# Tuning a minibinder against a hemerythrin-like protein

The target was a hemerythrin-like domain-containing protein from Betaproteobacteria: MSTTITTLVRQHRDCDEAIEQVEACVRAKDWDAAAGAFARLEFALQGNFSTEEQRLFPAFEQAVGFSNGPTAVMRHEHDEVRGLLDNAREWLELKDVAALAAELDTLVVLLQQHNVKEENVLFPMCQAQVKGLDTLLADFASGPAAHP

The starting design was a 91-residue minibinder: MEKRKAEELEKKLYEEFLEALKKTKNPEVKEAYVEMWFELWELLAKGEISREDYRKMAKILIEAFKNPVDREEEFEEKEEYLERRRRRGFR

This is the structural model for those sequences.
């Protein structure tokens, strides 16, 4: 398995854990901790999505010569998740436990289905089609220290 | 390519896809591949891809189906996570 694929799968598990941490803080009604946990969730999801959107998806699309197939489905689902995050942030700011819990439940289901498709369909396709996959993320910055 | 030959090749690809589905035990994985196959077929039906590109992508999808990258231990961790969530939802 490519080191790029291993990295992306690890990012998916980090996002799963981040959601669980938000939920724990909300159950405890620790709103300061919940706000911190939610910010970490947003950072983790945007990091995973931007890595895929800026490096993995373009590499696959270039390799197969086609951009309106599986990667278009994945890009659409990223936007759906961003919408759920925007809603969840509003419920968190209002301290609306019921609305936030419902939004997080929807997020978990959508993200789980999304990650199953990436991990079981798209990533194997990338591993077969993308030359130089192992080095694809070598210069991709997830933080300030990675720029030249 | 002649229309009849293209349709025969596409039928063979679909049959190969169905065989891969029968061998897959995980229903979530089955559903993921079915959804991706349906998306590909919809593009062809709308005229948004050529029949040649449809066949190329179908072959790539079938080959990915045969060569998974997901490890059993990652799958078991995900199932444990989902089980914890289901137990909380029943409280």
């Amino acid at each position: 398995m490519s080191t790029t694929i291993t990295t992306l799968v690890r990012q998916h598990r980090d996002c799963d854990e981040a959601i669980e941490q938000v939920e724990a803080c909300v159950r405890a009604k620790d709103w300061d901790a919940a706000a911190g946990a939610f910010a970490r969730l947003e950072f983790a999801l945007q990091g995973n999505f931007s890595t895929e959107e800026q490096r993995l998806f373009p590499a696959f699309e270039q390799a197969v010569g086609f951009s309106n197939g599986p990667t278009a489905v994945m890009r659409h689902e990223h936007d759906e998740v961003r919408g759920l995050l925007d809603n969840a942030r509003e419920w968190l700011e209002l301290k609306d436990v019921a609305a936030l819990a419902a939004e997080l439940d929807t997020l978990v289901v959508l993200l789980q289905q999304h990650n199953v498709k990436e991990e079981n369909v798209l990533f194997p396709m990338c591993q077969a089609q993308v030359k130089g996959l192992d080095t694809l993320l070598a210069d991709f910055a997830s933080g300030p220290a990675a720029h030249p | 390519m002649e229309k009849r030959k293209a349709e025969e090749l596409e039928k063979k690809l679909y049959e190969e896809f169905l065989e891969a589905l029968k061998k897959t035990k995980n229903p979530e994985v089955k559903e993921a591949y079915v959804e991706m196959w349906f998306e590909l077929w919809e593009l062809l039906a709308k005229g948004e891809i050529s029949r040649e590109d449809y066949r190329k992508m179908a072959k790539i999808l079938i080959e990915a189906f045969k060569n998974p990258v997901d490890r059993e231990e990652e799958f078991e961790e995900k199932e444990e996570y989902l089980e914890r969530r289901r137990r909380r939802g029943f409280r």

The site was mostly helical, with a hydrophobic patch formed by target V64, F66, P70, V73, M74, V121 and M125. Binder helices 2 and 3 covered this patch, while helix 4 lay along a more charged surface that included target E20, E23 and E119.

All structures and binding outcomes here were computed, and none was measured. Each step made one or two replacements in the template, meaning the best design up to that point.

## 1. E28→P/R88→Y

Following E28→P/R88→Y, the complex showed impaired predicted binding. In binder helix 4, R88 had formed a salt bridge with target E23, though close to the like-charged R27, and tyrosine found no lasting contact. In helix 2, proline grazed target V116 much as glutamate had. The lost charge pair or proline's tendency to disturb helices could have been responsible.

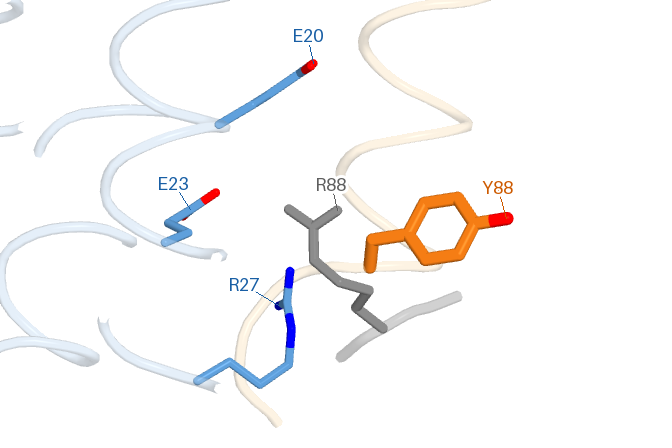
R88→Y, with the old side chain in gray, the new one in orange, and target E20, E23 and R27 in blue. These views use one predicted model apiece and draw its polar contacts as dashes; the discussion ignores those that don't recur across predictions.

## 2. Y33→F

Modelled binding with Y33→F worsened. Both rings sat against target N120 and V121 from binder helix 2, but phenylalanine lacks a hydroxyl, and the hydrogen bond to the N120 backbone disappeared. This suggests that the hydroxyl was useful, although not necessarily through that bond alone.

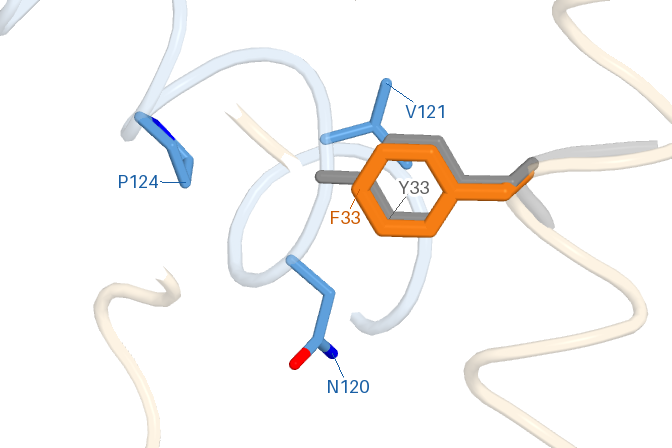
Y33→F beside target N120, V121 and P124.

## 3. L61→S

L61→S gave a better predicted binder. Leucine, in binder helix 3, had only brushed target V121 and M125, and serine brushed M125 alone. The gains came nearby, where binder M36 reached target V73, binder M57 reached target M125, and binder F65 met target V121.

The replacement may have let these neighbours settle onto the hydrophobic patch. Binder Y33 lost its hydrogen bond to target N120, so that bond was evidently dispensable here. This design became the template.

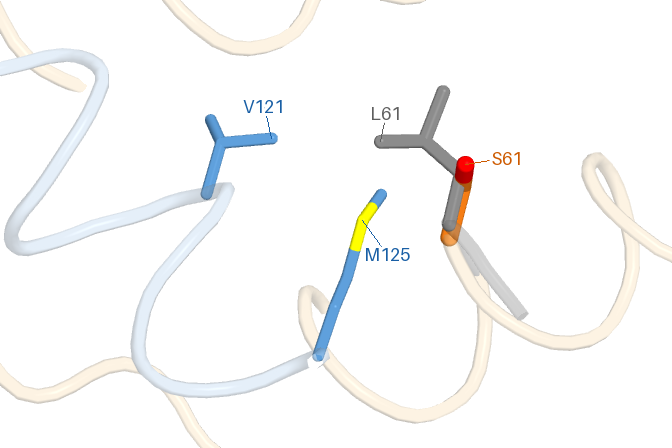
L61→S with target V121 and M125.

## 4. E74→S/F90→K

With E74→S/F90→K built in, the target was predicted to find the binder a far looser partner. Neither helix 4 position held a stable contact before or after, although binder E28 slipped off target V116. The contacts did not explain so large a drop.

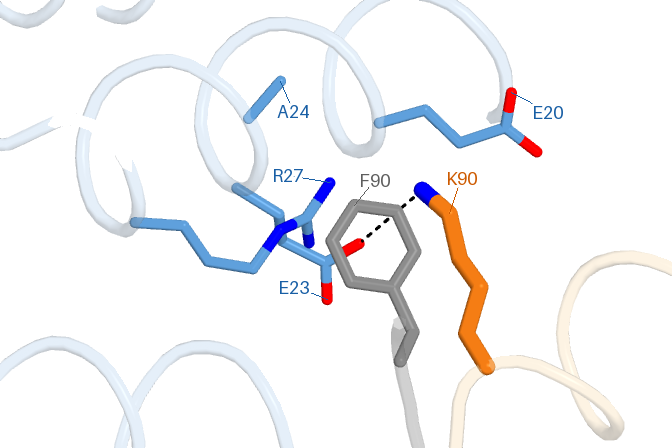
F90→K near target E20, E23, A24 and R27.

## 5. E28→F/P68→Y

The E28→F/P68→Y change sharply decreased computed affinity. Binder E28 had hydrogen-bonded to target Q112 and rested on V116, whereas phenylalanine, unable to make that bond, only skimmed V116. Binder loop position 68 had no regular partner in either form, but removing a proline can loosen a loop.

The binder also shifted on the target, regaining the hydrogen bond from its Y33 while giving up the hydrophobic contacts acquired in step 3.

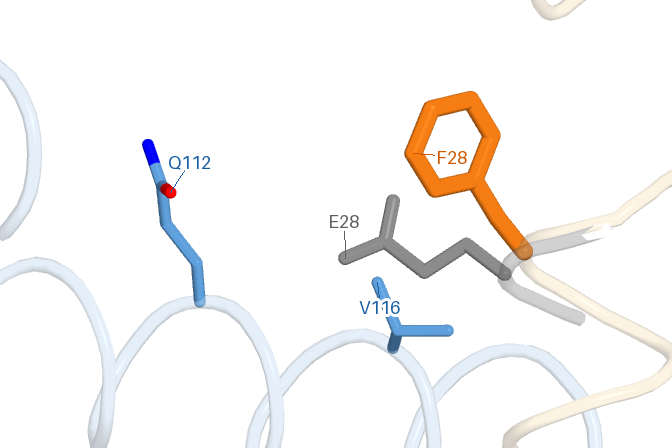
E28→F with target Q112 and V116.

## 6. E35→D/Y81→M

After E35→D/Y81→M, the modelled complex showed greatly impaired binding. The shorter aspartate in binder helix 2 kept both the packing and the salt bridge with target K117. In helix 4, methionine lost tyrosine's light touch on target D16, E20 and V108, and elsewhere binder E28 left target V116. These modest changes did not reveal which replacement did the damage.

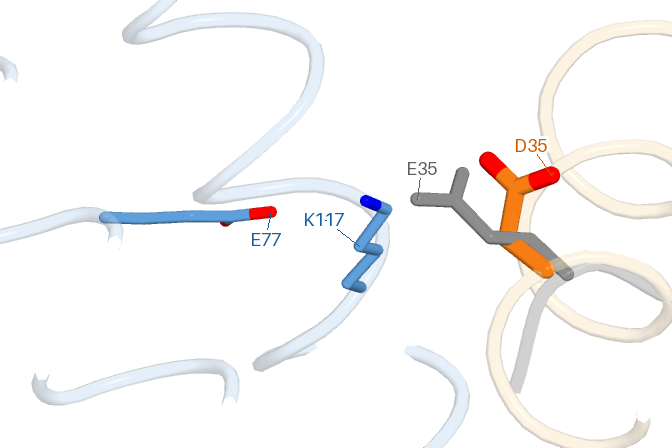
E35→D beside target E77 and K117.

## 7. E48→K/R85→M

Predicted binding with E48→K/R85→M worsened greatly. Binder loop residue E48 had made a backbone hydrogen bond with target N68, which lysine merely grazed. In helix 4, methionine preserved arginine's packing against target V108 but had no charge to pair with E23.

Binder R88 picked up a salt bridge to target E23, while contacts with target V116 and V73 fell away. Either lost polar interaction might have contributed.

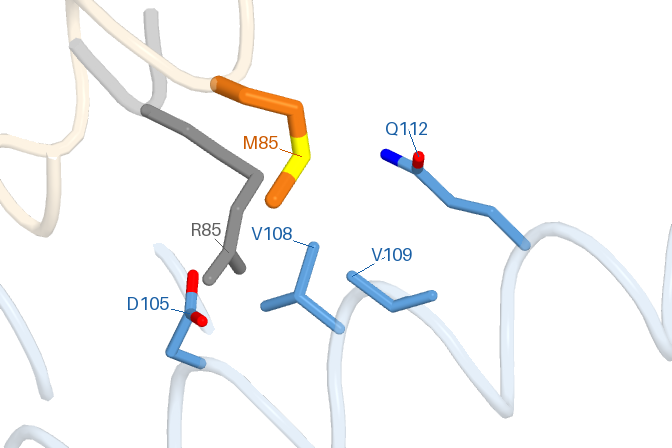
R85→M near target D105, V108, V109 and Q112, with the old binder laid onto the new pose.

## 8. E35→Y/V69→T

E35→Y/V69→T made a far worse binder in the prediction. In the template, E35 paired with target K117 and loop residue V69 leaned on target N120. The variant could not be placed reliably, so its contacts are unknown. Trading the acid beside that lysine for a bulky neutral ring is one plausible cause.

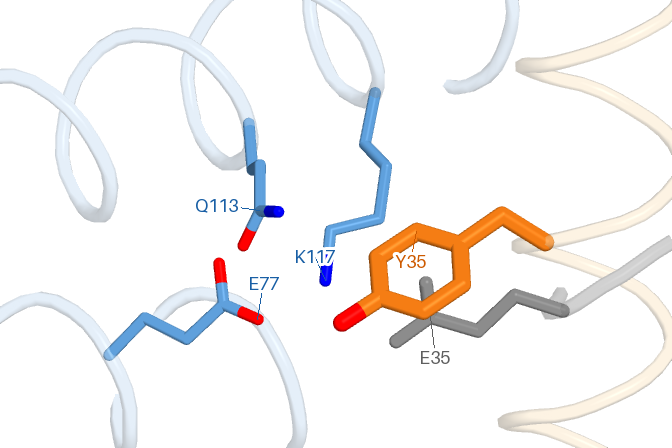
E35→Y with target E77, Q113 and K117.

## 9. A32→F/E39→A

Carrying A32→F/E39→A, the binder was expected to be a much looser partner. Both positions lay in helix 2, with A32 against target K117 and E39 against target V73. No trustworthy arrangement of the complex emerged. Phenylalanine may have been too large for a space that suited a methyl group, though shortening binder E39 could also have cost packing.

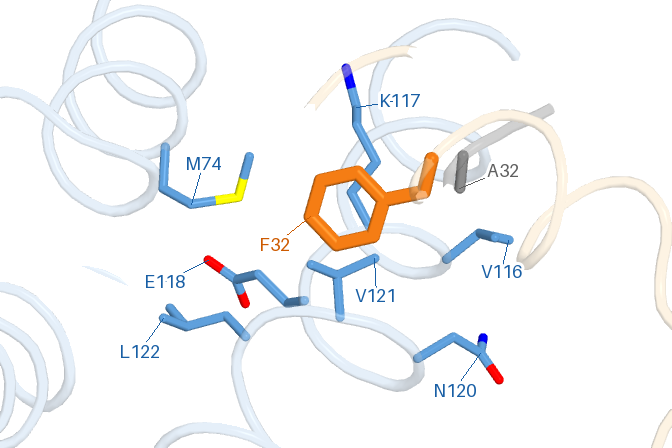
A32→F among target M74, V116, K117, N120 and V121, with the variant laid onto the earlier design's pose.

## 10. I49→N/M57→Y

The I49→N/M57→Y change greatly reduced predicted affinity. From binder helix 3, M57 had spread across target F60, V64, F66, P70 and M125, but tyrosine reached only P70 and M125. A flexible methionine may follow this uneven surface better than a rigid ring.

In the binder loop, asparagine turned a glancing contact with target N68 into packing and a hydrogen bond to its backbone. Helix 2 contacts also rearranged, with binder E28 losing its bond to target Q112, so the blame could not be narrowed to one replacement.

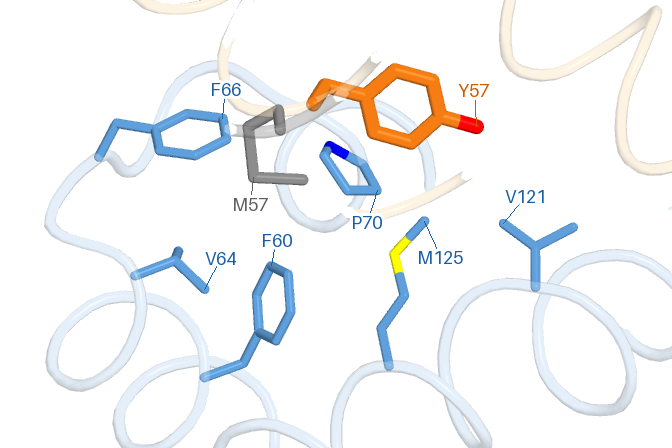
M57→Y with target F60, V64, F66, P70, V121 and M125.

## 11. E48→Y/F90→V

Following E48→Y/F90→V, computed binding was severely impaired. Tyrosine in the binder loop retained the backbone hydrogen bond with target N68, and position 90 in helix 4 had no persistent contact either way. The contacts left this result unexplained.

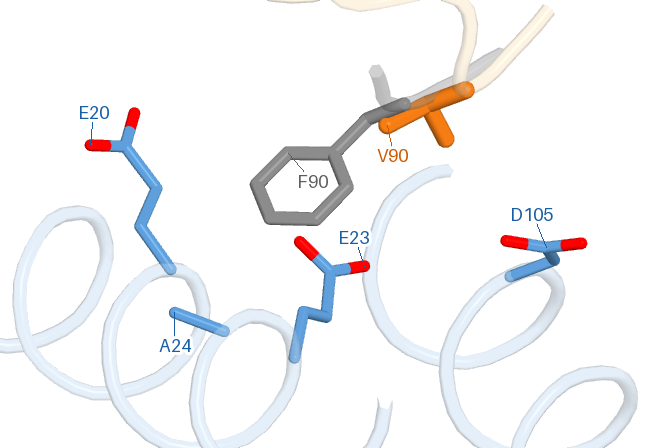
F90→V near target E20, E23, A24 and D105.

## 12. E35→R/G89→A

Binding with E35→R/G89→A was predicted to worsen drastically. Binder G89, in helix 4, had no regular partner, whereas the other replacement reversed the charge facing target K117. Repulsion from that lysine is a reasonable guess, even with the acidic target E77 nearby, but the variant's placement was too uncertain to check.

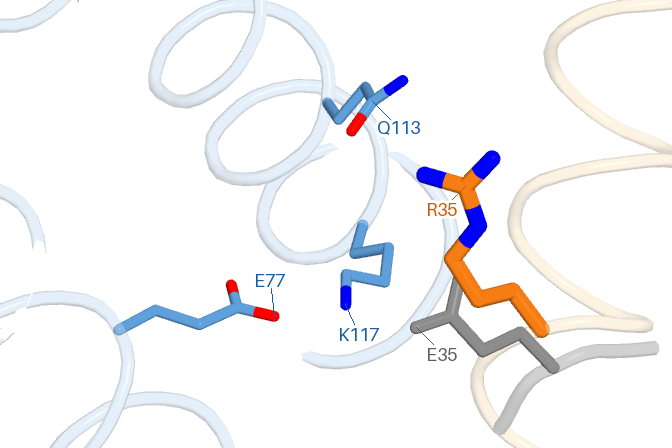
E35→R beside target E77, Q113 and K117.

## 13. R85→Q

R85→Q produced a worse modelled binder. Arginine had reached from helix 4 to pair with target E23 and lie against V108. The shorter, neutral glutamine did neither, and binder M36 also lost target V73. As in step 7, removing this arginine accompanied a decline, and here it was the only replacement, suggesting that its charge, its reach or both mattered.

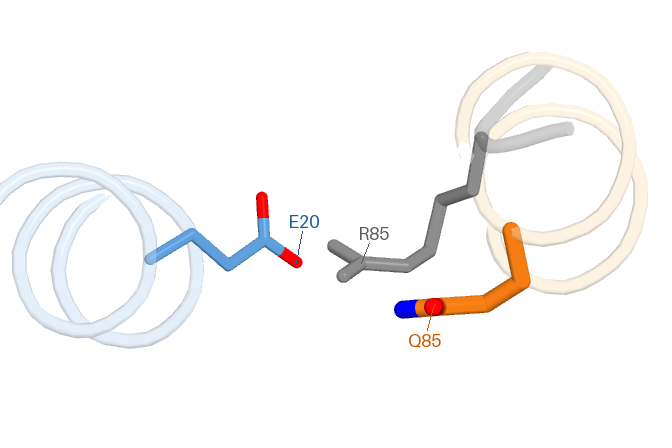
R85→Q and target E20, with the old binder laid onto the new pose.

## 14. S61→Y/L82→Y

With S61→Y/L82→Y engineered in, the target was predicted to find the binder a tighter partner. In helix 3, serine had scarcely reached target M125, while tyrosine packed against both M125 and P70. In helix 4, Y82 rested on target Q112, where leucine had made no lasting contact. Binder L43 also gained target N68, although the backbone bond from binder E48 and some packing on target V64 and F60 were lost.

Aromatic rings pack well against proline and methionine, which may explain the fit of binder Y61, but either tyrosine could have driven the gain. Position 61 evidently did not have to be small, as step 3 might have suggested. Both replacements were carried into the new template.

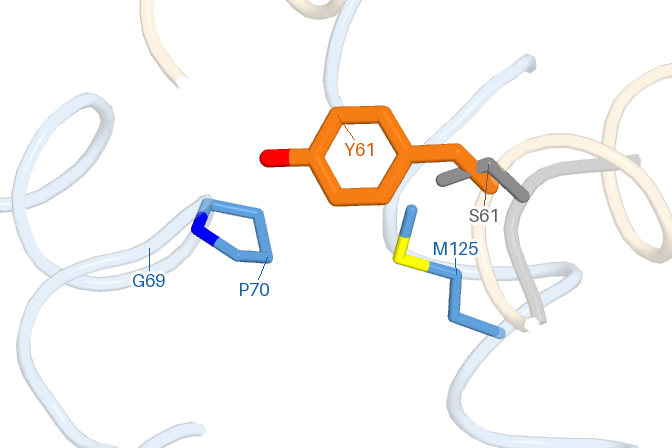
S61→Y with target G69, P70 and M125.

## 15. G89→R

The G89→R change left computed affinity essentially unaltered. Neither residue engaged the target steadily from the end of binder helix 4, so the added charge apparently found no use. The template kept glycine.

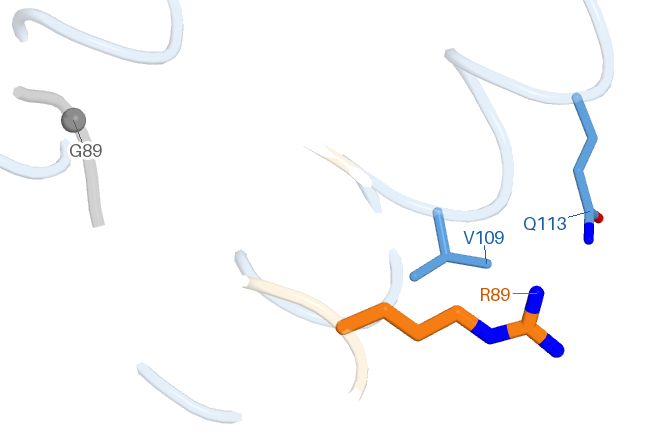
G89→R with target V109 and Q113, the old binder laid onto the new pose.

## 16. D53→N

Following D53→N, the complex showed about the same predicted binding. Aspartate in binder helix 3 had just brushed target F66, and asparagine lost that touch. Neither the charge nor the contact seemed important, and the replacement was not kept.

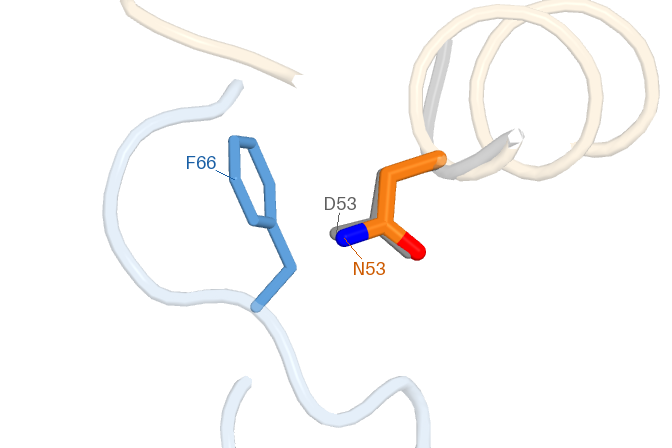
D53→N near target F66.

## 17. I49→A

Modelled binding with I49→A held roughly level. Alanine still lay against target F66 from the binder loop, suggesting that isoleucine's extra bulk added little. The template stayed as it was.

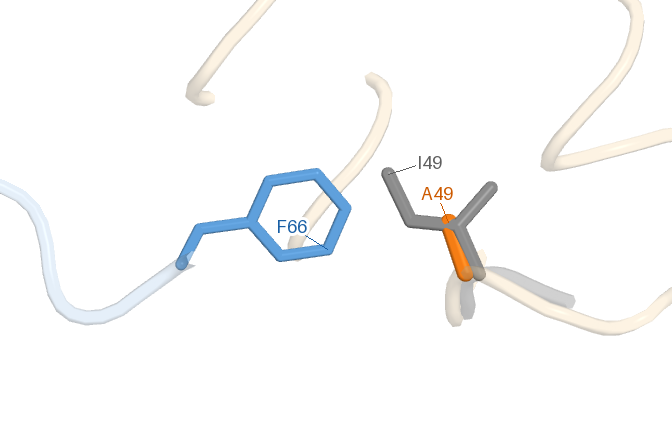
I49→A beside target F66.

## 18. Y33→F/A45→K

Y33→F/A45→K yielded a worse predicted binder. In helix 2, phenylalanine kept the packing against target N120 and V121, and position 45 had no firm contact before or after. Binder L43 lost target N68.

The result echoed step 2, yet this template's Y33 had no hydrogen bond to the target to lose. The hydroxyl may have had another role, or the new lysine may have contributed.

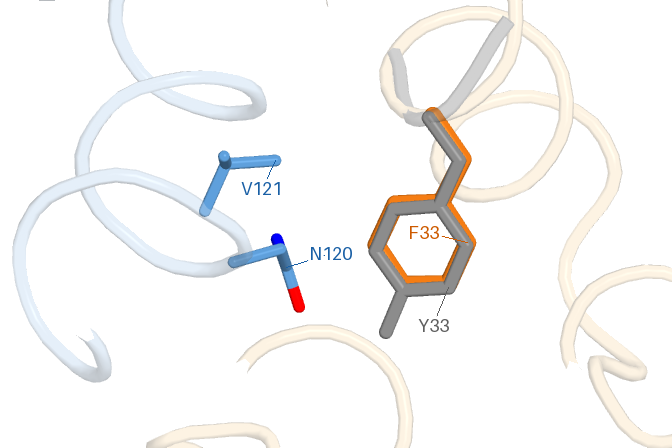
Y33→F with target N120 and V121.

## 19. W37→Y/I60→L

With W37→Y/I60→L, the binder was expected to be a looser partner. In helix 3, I60 had touched target V64, M125 and Q129, and the differently branched leucine missed M125. Position 37 in helix 2 made no stable target contact, but shrinking it could have altered the binder's own packing. Binder M36 lost target M74, and new contacts from binder L40 to target F66 and binder Y61 to target V121 apparently did not compensate.

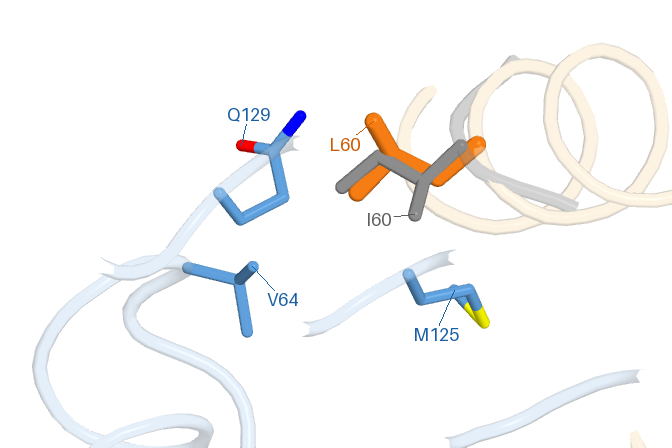
I60→L with target V64, M125 and Q129.

## The best design

The best design came from step 14 and differed from the start by L61→Y/L82→Y. Its predicted binding was far better than the starting design's, and its interface was modelled with confidence.

Final sequence: MEKRKAEELEKKLYEEFLEALKKTKNPEVKEAYVEMWFELWELLAKGEISREDYRKMAKIYIEAFKNPVDREEEFEEKEEYYERRRRRGFR

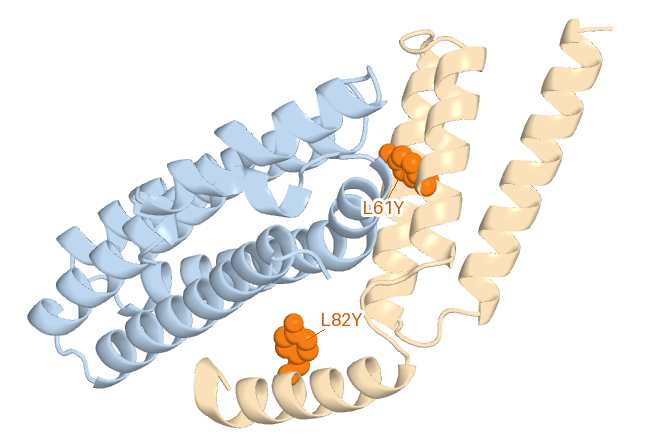
The whole final complex, with the target in pale blue, the binder in pale orange and the side chains that differ from the start as orange spheres.

## What this target wants

The predictions favored broad coverage of the hydrophobic patch around target P70, V121 and M125. On the binder, that meant flexible methionines at 36 and 57, isoleucine at 60, phenylalanine at 65 and tyrosine rather than phenylalanine at 33. Tyrosines at 61 and 82 were favored as a pair, the first on the patch and the second against target Q112.

Around that core, the favored design kept binder E35 paired with target K117, a small A32 beside it, and binder E28 bonded to target Q112. Basic residues on helix 4 suited the acidic flank, with binder K78 and R88 finally pairing with target E119 and E20. Arginine was also preferred at binder position 85, although its salt bridge was absent from the final model.

The predictions argued against neutralizing binder R85 and, less certainly because those replacements came in pairs, against large rings at 32 or 57 and changes to E28 or E35. Binder positions 49, 53 and 89 tolerated the single replacements tried. A lack of contacts was no guarantee of tolerance, however, since both pairs that replaced binder F90 were predicted to bind far worse.